# Nanobody design against a bacterial Mrr domain protein

The target is a bacterial restriction endonuclease type IV Mrr domain-containing protein.

Target sequence: MSSGWDSPFGWLKLGIPSRTKGSIAEKIVEGYFDAKGFKVCKSPDSKADRIIENVRVEVKFSTLWKSGIYKFQQFRDQNYDVAICLGLSPFDAHCWVLPKETIMRNWGNVPGLGGQHGGADARDTAWLSVSPTRVHDWLSPWGGTLSQAIEVFKSLIT

Starting nanobody, numbered sequentially rather than by an antibody scheme: QVQLQESGGGVVGPGGSLRLACAFSGRTSGVLLFAWFRQTPGEERDFVAAIFLDDDSTSYGDFVEGRFTITRDNAKNTVNLQMNFLKPEDTADYYCAALNVTGSMKISLYWGQGTQVTVSS

Predicted starting complex, target first:
């Protein structure tokens, strides 16, 4: 059965525009953190920005590509403290919580984190590529399961 | 769980208008959004529109081209789809859907039974 109708994330195969899937992902992250007892609010400066327990959060979303990997796109050195990377596949979800400093320090220096083509043509952005079945050693401390991502976030705000 | 019932389908000429309603009831506390999809025989369901319950922001499929408007009526517990300037290619079964998220990240998609829209020349 490959229809996607019967899986928990089967809606990913419906013809929903990518920008709408991104909005869904942001609200899923917000709802999950709220349900775990975190205070979630919008930034006073922008409705698009999210603040969780006084941490400015950038949400990144990926579905599983045909290659079997997540690709979280366009990390920038901008005004956020933490990136929350949500990966959804038909039967599983993965999440990593990355401080901006960790992204910047490791940019181009670790497996899976660098420019789109490995070059410098988009020097102010990075992509994170990760197989959920073989997570890079440098990345595994920052999450994996949703529960692990929650524990990482808790450690960052204590 | 949330329960959904569509109504308002029918037959209309090209350029005409219809207003679909999706009555919702039951538990809505975990619903993130309501949406409309449509399906023609032998094809997969196409996204038409969505409305997010937290801020009433909306999204539309590209084929809508400004012709349809999704709204929520809290007094009547309905999500409505106003369809204007209908074309023969809009002929389909229209389904209301609710995307539900529980606190453990269980995402469930609930569907109504559908309502037929026919645009005939």
């Amino acid at each position: 059965m490959s229809s996607g109708w019967d899986s928990p994330f089967g809606w990913l195969k419906l013809g929903i525009p990518s920008r709408t899937k991104g909005s869904i992902a942001e609200k899923i992250v917000e709802g999950y953190f709220d349900a775990k007892g975190f205070k979630v609010c919008k930034s006073p400066d922008s409705k698009a920005d999210r603040i969780i327990e006084n941490v400015r959060v950038e949400v990144k979303f990926s579905t599983l590509w045909k290659s079997g990997i997540y690709k979280f796109q366009q990390f920038r050195d901008q005004n956020y403290d933490v990136a929350i990377c949500l990966g959804l596949s038909p039967f599983d979800a993965h999440c990593w919580v990355l401080p901006k400093e960790t992204i910047m320090r490791n940019w181009g220096n670790v497996p899976g984190l660098g420019g789109q083509h490995g070059g410098a043509d988009a020097r102010d952005t990075a992509w994170l590529s990760v197989s959920p079945t073989r997570v890079h050693d440098w990345l595994s401390p920052w999450g994996g399961t949703l529960s692990q991502a929650i524990e990482v976030f808790k450690s960052l705000i204590t | 769980q949330v329960q959904l019932q569509e109504s308002g389908g029918g037959v209309v000429g090209p350029g005409g208008s219809l207003r679909l309603a999706c009555a919702f009831s039951g538990r809505t506390s975990g619903v993130l959004l309501f949406a409309w999809f449509r399906q023609t025989p032998g094809e997969e369901r196409d996204f038409v529109a969505a409305i997010f319950l937290d801020d009433d922001s909306t999204s539309y499929g590209d084929f809508v081209e400004g012709r349809f408007t999704i709204t929520r009526d809290n007094a009547k517990n309905t999500v409505n789809l106003q369809m204007n300037f209908l074309k023969p290619e809009d002929t389909a079964d229209y389904y209301c859907a609710a995307l539900n998220v529980t606190g453990s990240m269980k995402i469930s998609l609930y569907w109504g039974q559908g309502t037929q829209v026919t645009v005939s020349s």

All structures here, and every gain, loss or lack of change in binding, come from computation rather than measurement.

## Round 1: S104M

The starting nanobody is the first template, the best design so far. Its S104, in CDR3, only grazes target Y32. For binding to the target, S104M is predicted to be neutral. Methionine packs against target Y32 and K36, but the extra contact brings no clear benefit, and the template stays.

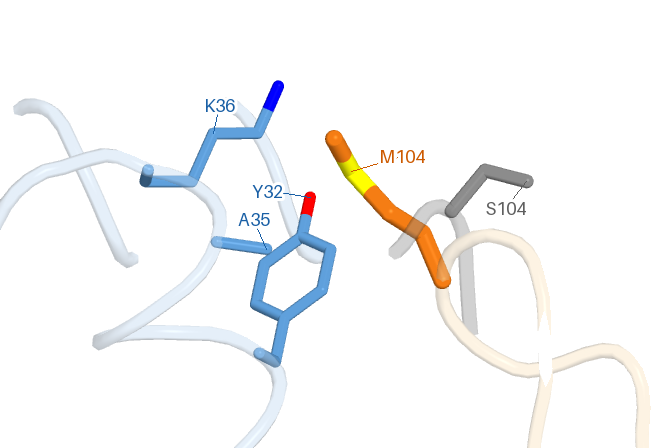
S104M beside target Y32, A35 and K36, with the old side chain gray, the new one orange and target residues blue. Each close-up shows one of several predicted models, with close polar atoms joined by dashes; the text counts only contacts that most of the models share.

## Round 2: L33H, F52D, I107M, L109T

L33 in CDR1 touches target I24, and F52 in CDR2 lies against target S23, I24 and K27. In CDR3, I107 meets target F9 and I28, and L109 meets target W11. Set against the template, this variant is a much weaker predicted binder. No reliable pose emerges. Three hydrophobic side chains become polar or charged, which probably suits this largely nonpolar surface poorly. The mutations are dropped.

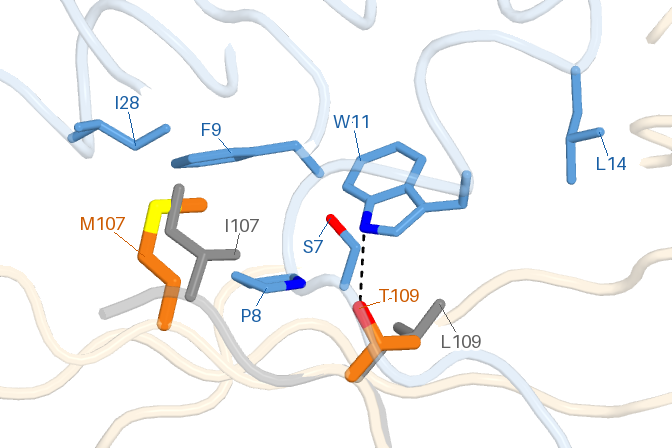
I107M and L109T with target F9, W11, L14 and I28.

## Round 3: M105F

M105, in CDR3, packs against target I28, Y32 and L146. For the M105F variant, the predicted strength of binding grows. Phenylalanine keeps those partners and also reaches target L86, L88 and A93. The broad, rigid ring seems to fill this hydrophobic pocket more completely than flexible methionine. M105F joins the template.

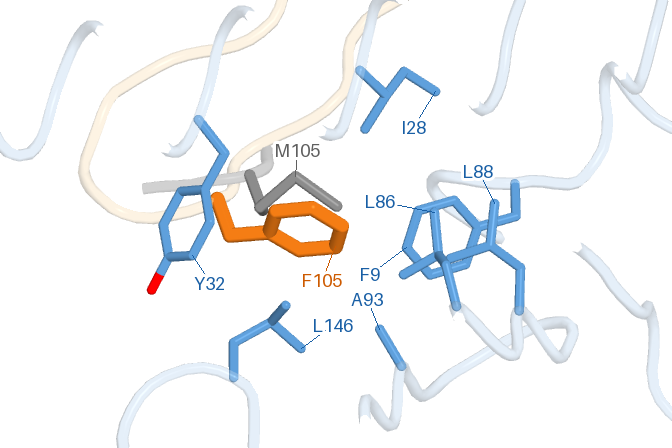
M105F among target I28, Y32, L86, L88, A93 and L146.

## Round 4: N100Y, V101F, G103S, F105S

All four positions are in CDR3. N100 has no steady partner, V101 brushes target I28 and G31, G103 skims target Y32, A35 and K36, and F105 fills the pocket. This variant is predicted to bind far less strongly than the template.

The pose shifts. F101 rests on target G31 and Y32, Y100 and S103 make no lasting contact, and S105 only grazes target Y32. At target K27, binder D55 gains a salt bridge while L32 loses its packing. Emptying the pocket is the likeliest cost, though it is not tested alone. The template is unchanged.

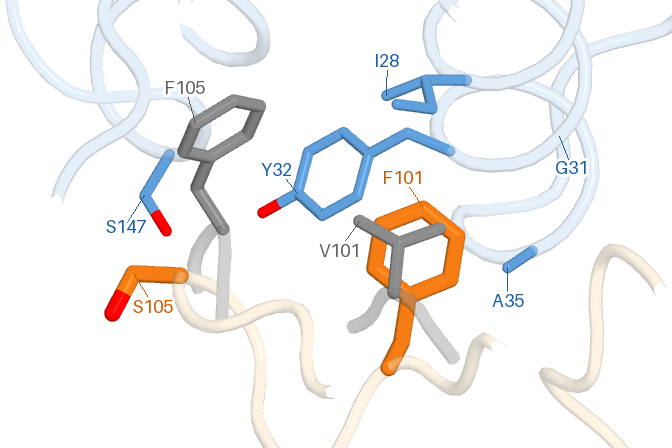
F105S and V101F near target I28, G31 and Y32, with the old binder laid onto the new pose.

## Round 5: S59K

S59, in CDR2, packs against target T20 and hydrogen bonds to it. After S59K, the predicted affinity is lower. Lysine keeps the packing but loses the hydrogen bond, and a backbone hydrogen bond between binder F47 and target L14 also goes. A short hydroxyl side chain probably matches this close approach to the helix better than a long charged one. S59 stays.

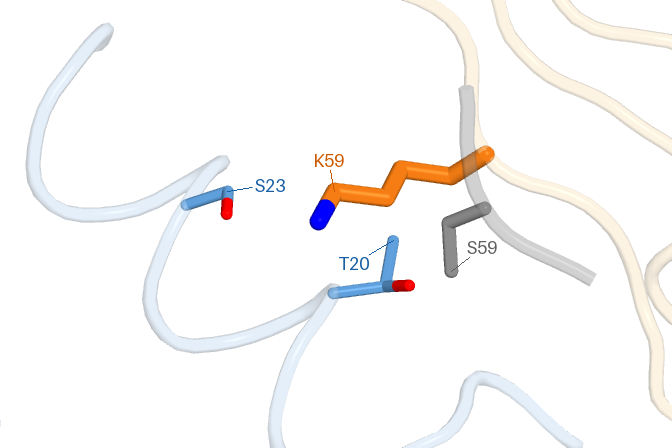
S59K beside target T20 and S23.

## Round 6: F52N, S59L, L99V, G103Q

F52 covers target S23, I24 and K27, and S59 bonds to target T20. In CDR3, L99 touches target W11, and G103 skims target Y32, A35 and K36. For binding, this combination is predicted to be strongly detrimental. The variant cannot be placed with confidence. Losing the ring at 52 and the hydroxyl at 59 may weaken CDR2's hold on the helix, but the mutations cannot be judged separately. None is kept.

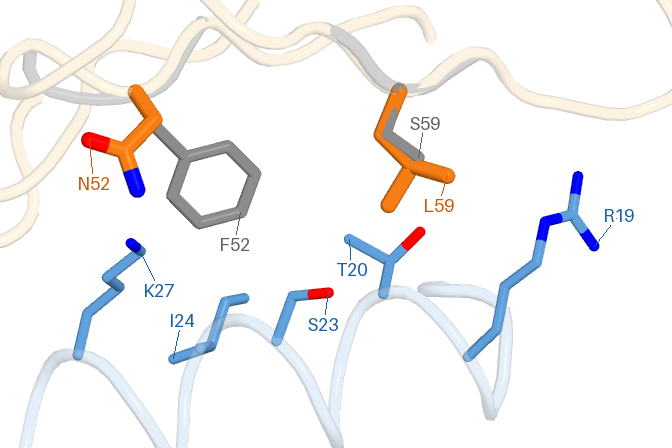
F52N and S59L near target T20, S23, I24 and K27, with the variant laid onto the earlier design's pose.

## Round 7: T102L

T102, in CDR3, lightly touches target Y32 and A35. The T102L variant is a weaker predicted binder than the template. Leucine finds no steady partner. Binder V101 settles against target I28, while F105 loses target L88 and A93. The mutation may act indirectly, by altering how the loop sits. T102 is retained.

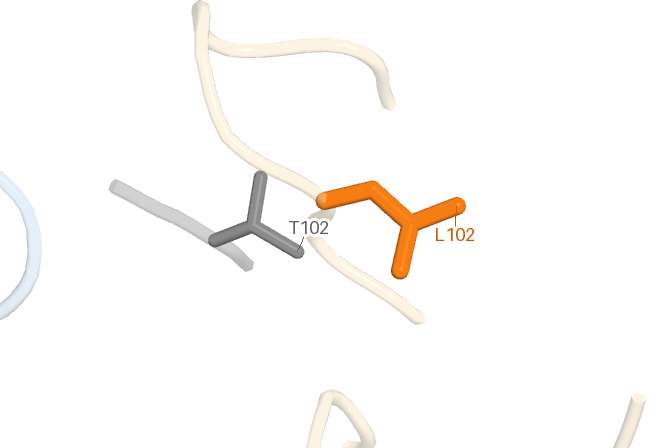
T102L, with no target residue close enough to be drawn.

## Round 8: L32I, F34I, L99F, I107L

In CDR1, L32 lies against target K27 and I28, and F34 has no steady target contact. In CDR3, L99 touches target W11, and I107 touches target F9, W11 and I28. With these mutations, the predicted strength of binding grows.

The pose shifts, and F99 packs on target I16 and I24. I32 keeps target K27, L107 keeps target W11 and I28, and I34 remains out of contact. Binder F47 loses its backbone bond to target L14, D54 its packing on target K27, and F105 its contact with target L88. An aromatic ring bridging the target's loop and helix is a plausible source of the gain, but no mutation is isolated. All four enter the template.

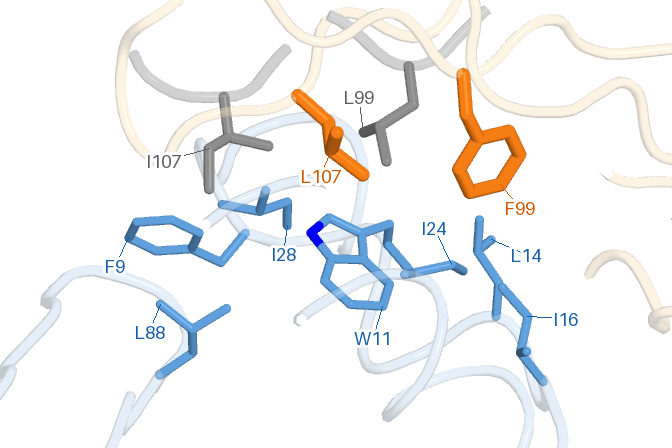
I107L and L99F with target W11, I16, I24 and I28.

## Round 9: L33P

L33, in CDR1, packs against target I24. The L33P variant is expected to bind less strongly than the template. Proline still touches target I24, but binder F52 loses target K27, while F99 gains target L14 and F105 gains target F9 and A93. These exchanges do not clearly explain the decline; proline may constrain the CDR1 backbone unfavorably. L33 stays.

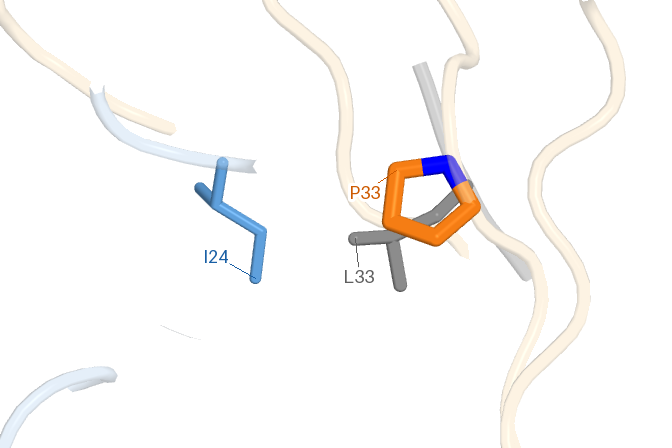
L33P beside target I24.

## Round 10: F99K

F99 sits against target I16 and I24. After F99K, the predicted affinity is much lower, and no dependable pose is found. Lysine would bring a charge between nonpolar side chains that cannot compensate for the water it must shed. This single mutation suggests that position 99 needs to be hydrophobic, and F99 is kept.

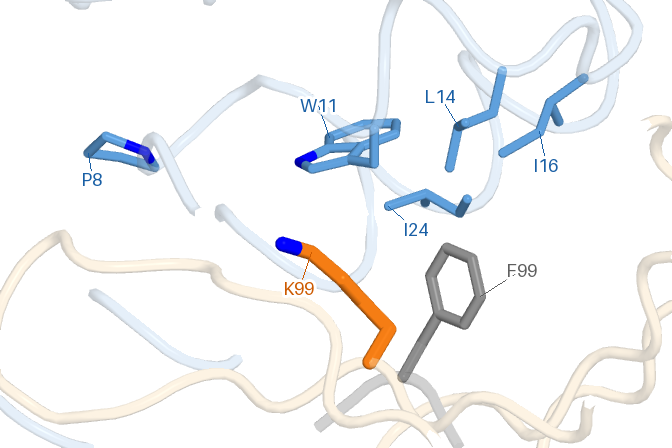
F99K with target W11, L14, I16 and I24.

## Round 11: I32E, V101Y, F105L, L107I

I32 packs on target K27, and V101 brushes target K27, I28 and G31. F105 now contacts target I28, V29, Y32, L86 and L146, and L107 contacts target W11 and I28. For binding, this set is predicted to be detrimental.

E32 only grazes target K27, forming no salt bridge despite the opposite charge. Y101 packs on target G31 and hydrogen bonds to the backbone of target Y32, I107 keeps the same partners, and binder F99 gains target L14. L105 no longer reaches target V29 or L86. Shallower pocket filling and lost packing at 32 may outweigh the additions. The template stands.

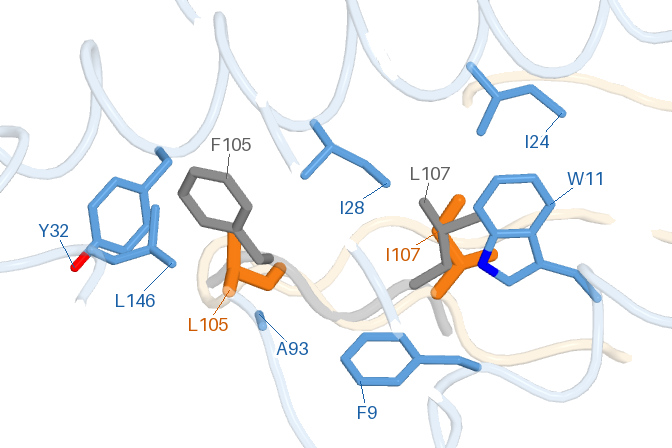
F105L and L107I with target W11, I28, Y32 and L146.

## Round 12: G103R

G103, in CDR3, skims target G31, Y32 and A35. Set against the template, the G103R variant is a weaker predicted binder. Arginine packs on target A35, and binder F105 gains target F9 and A93, so the contacts do not account for the loss. Glycine may permit a loop shape that other residues disfavor. G103 stays.

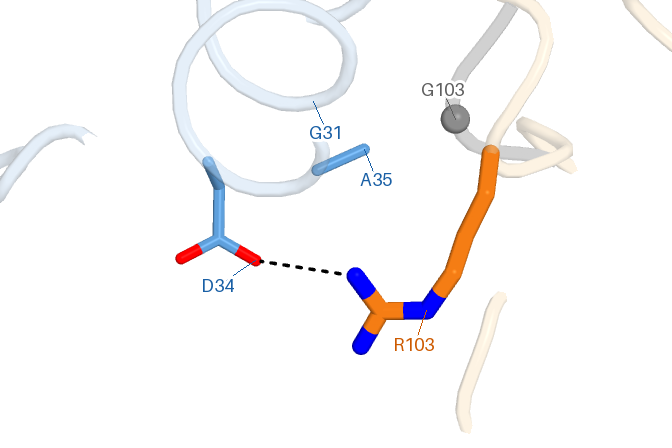
G103R near target G31, D34 and A35.

## Round 13: F52E, G103W, S104Y, F105W

F52 lies across target T20, S23, I24 and K27. G103 and S104 lightly touch the helix around target Y32, and F105 occupies the pocket. For this variant, the predicted strength of binding shrinks.

E52 trades the ring's packing for a hydrogen bond to target S23 and a salt bridge with target K27. W103 has no steady partner, and Y104 rests on target Y32. W105 touches target F9, Y32 and L146 but misses I28, V29 and L86, perhaps because it is too bulky to seat deeply. Binder I32 gains target I24, while S59 loses packing on target T20 and L107 on target I28. The new bonds apparently fail to repay the lost packing, and the set is discarded.

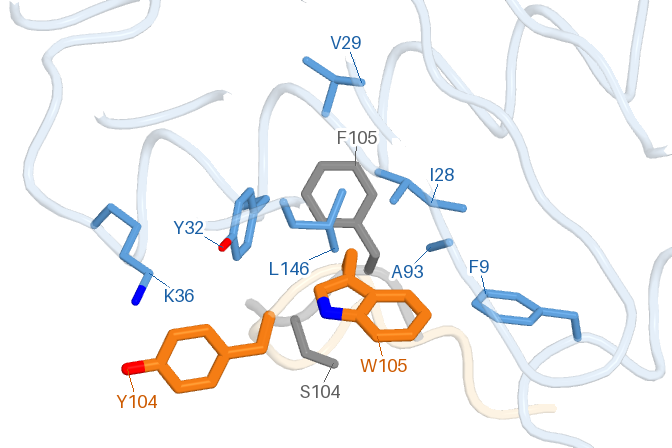
F105W and S104Y with target F9, I28, Y32 and L146.

## Round 14: S57R, F99L, G103L, F105G

S57, in CDR2, has no steady target contact. F99 packs on target I16 and I24, G103 skims the helix near target A35, and F105 fills the pocket. This variant is expected to bind far less strongly than the template.

In a shifted pose, R57 lies near the like charge of target K27, L99 moves to target W11, and G105 only grazes target Y32 and L146. L103 packs on target A35 and makes a backbone hydrogen bond to target K36. Binder F47, D54 and D55 gain contacts, while F52 loses target T20 and L107 loses target W11. Removing both CDR3 rings probably dominates, with repulsion a possible extra cost. Nothing carries forward.

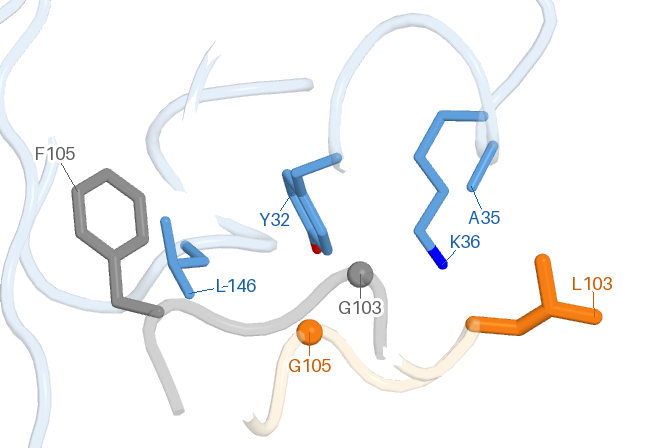
F105G and G103L near target Y32, A35, K36 and L146, with the old binder laid onto the new pose.

## Round 15: F99L, G103K, F105G, K106S

F99, G103 and F105 start from the same contacts as before, and K106, also in CDR3, packs on target P8 and F9. After these mutations, the predicted affinity is much lower.

The pose shifts again. L99 touches target W11, K103 makes a backbone hydrogen bond to target K36, G105 leaves the pocket nearly empty, and S106 has no steady partner. Binder I32, F47 and D54 gain contacts, and L107 loses target W11. A large drop without R57 points toward the shared changes, especially the missing rings. The template stays.

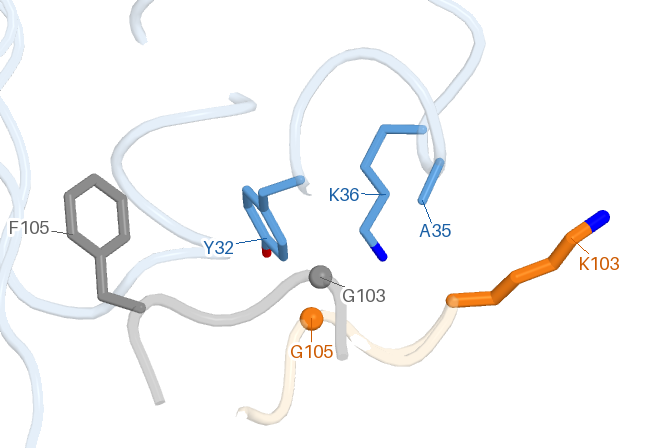
F105G and G103K near target Y32, A35 and K36, with the old binder laid onto the new pose.

## Round 16: L33S, F99G, G103A, S104R

L33 and F99 both pack on target I24, and F99 also on target I16. G103 and S104 lightly touch the region of target Y32. For binding, this combination is predicted to be severely detrimental. No convincing pose forms. Stripping two hydrophobic partners from target I24 is a likely cause, though the other mutations may contribute. All are dropped.

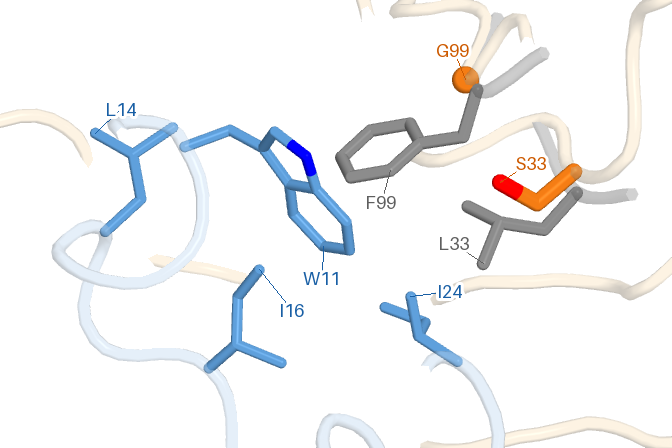
F99G and L33S with target W11, L14, I16 and I24.

## Round 17: L109I

L109, late in CDR3, packs against target W11. The L109I variant is predicted to bind about as well as the template. Isoleucine only brushes target W11 and L14, while binder V101 gains target I28. The position seems to tolerate a different hydrophobic shape, but without a clear gain L109 stays.

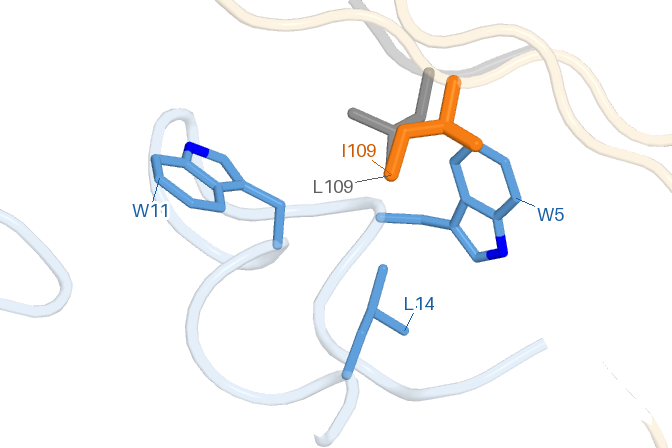
L109I near target W5, W11 and L14.

## Round 18: K106S

K106 rests on target P8 and F9. For the K106S variant, the predicted strength of binding persists. Serine keeps target P8 and loses target F9, suggesting that lysine's charge and length add little here. The template is unchanged.

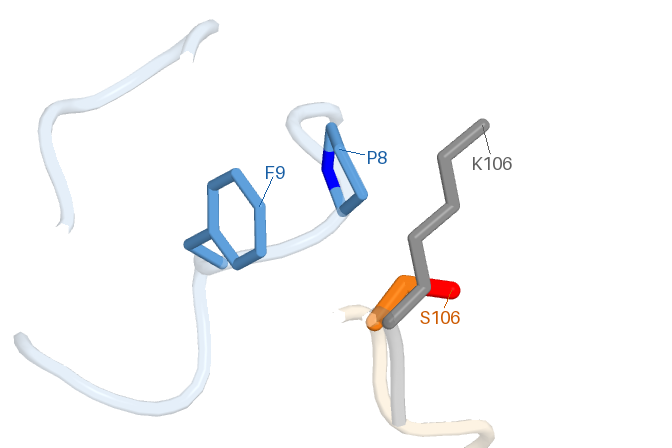
K106S beside target P8 and F9.

## The final design

The best design is the round 8 template, carrying L32I, F34I, L99F, I107L and, from round 3, M105F. It has a confidently modelled interface and is predicted to bind far more strongly than the starting nanobody.

Final sequence: QVQLQESGGGVVGPGGSLRLACAFSGRTSGVILIAWFRQTPGEERDFVAAIFLDDDSTSYGDFVEGRFTITRDNAKNTVNLQMNFLKPEDTADYYCAAFNVTGSFKLSLYWGQGTQVTVSS

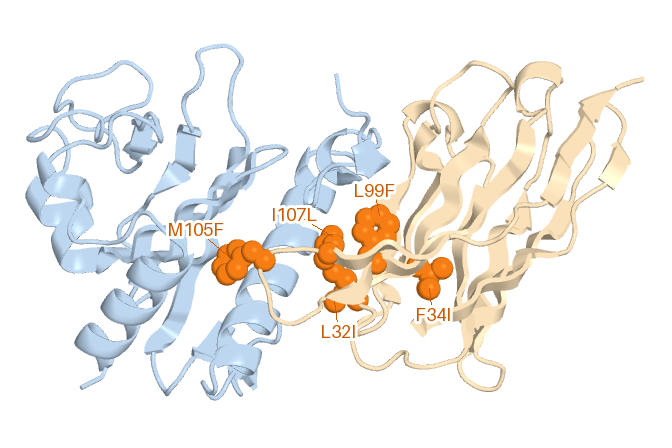
The whole final complex, with the target pale blue, the binder pale orange and the side chains that differ from the start as orange spheres.

## What this target wants from a binder

The predictions favor hydrophobic coverage of the target helix from T20 to Y32 and the neighboring stretch from P8 to P17. Phenylalanine at binder 105 is the best tested fit for the pocket of target I28, V29, Y32, L86 and L146. It improves on methionine, and every variant with a smaller or larger replacement fares worse, though always alongside other mutations. Binder 99 favors a hydrophobic residue, with phenylalanine against target I16 and I24 in the best design.

Around these, binder I32, L33 and F52 pack along the helix, and L107 and L109 cover target W11. Framework F37, F47 and W111 meet the loop at target L14, I16 and P17, although they are never varied. The polar contacts to preserve are the hydrogen bond from binder S59 to target T20 and the salt bridges from binder D54, also never varied, to target K27 and K42.

Binder 104, 106 and 109 tolerate the single substitutions tried. The predictions argue against charge at 99, an emptied pocket at 105, proline at 33, lysine at 59 and polar replacements for F52. They also favor leaving T102 and G103 alone, since larger side chains there lower predicted binding even when new contacts appear.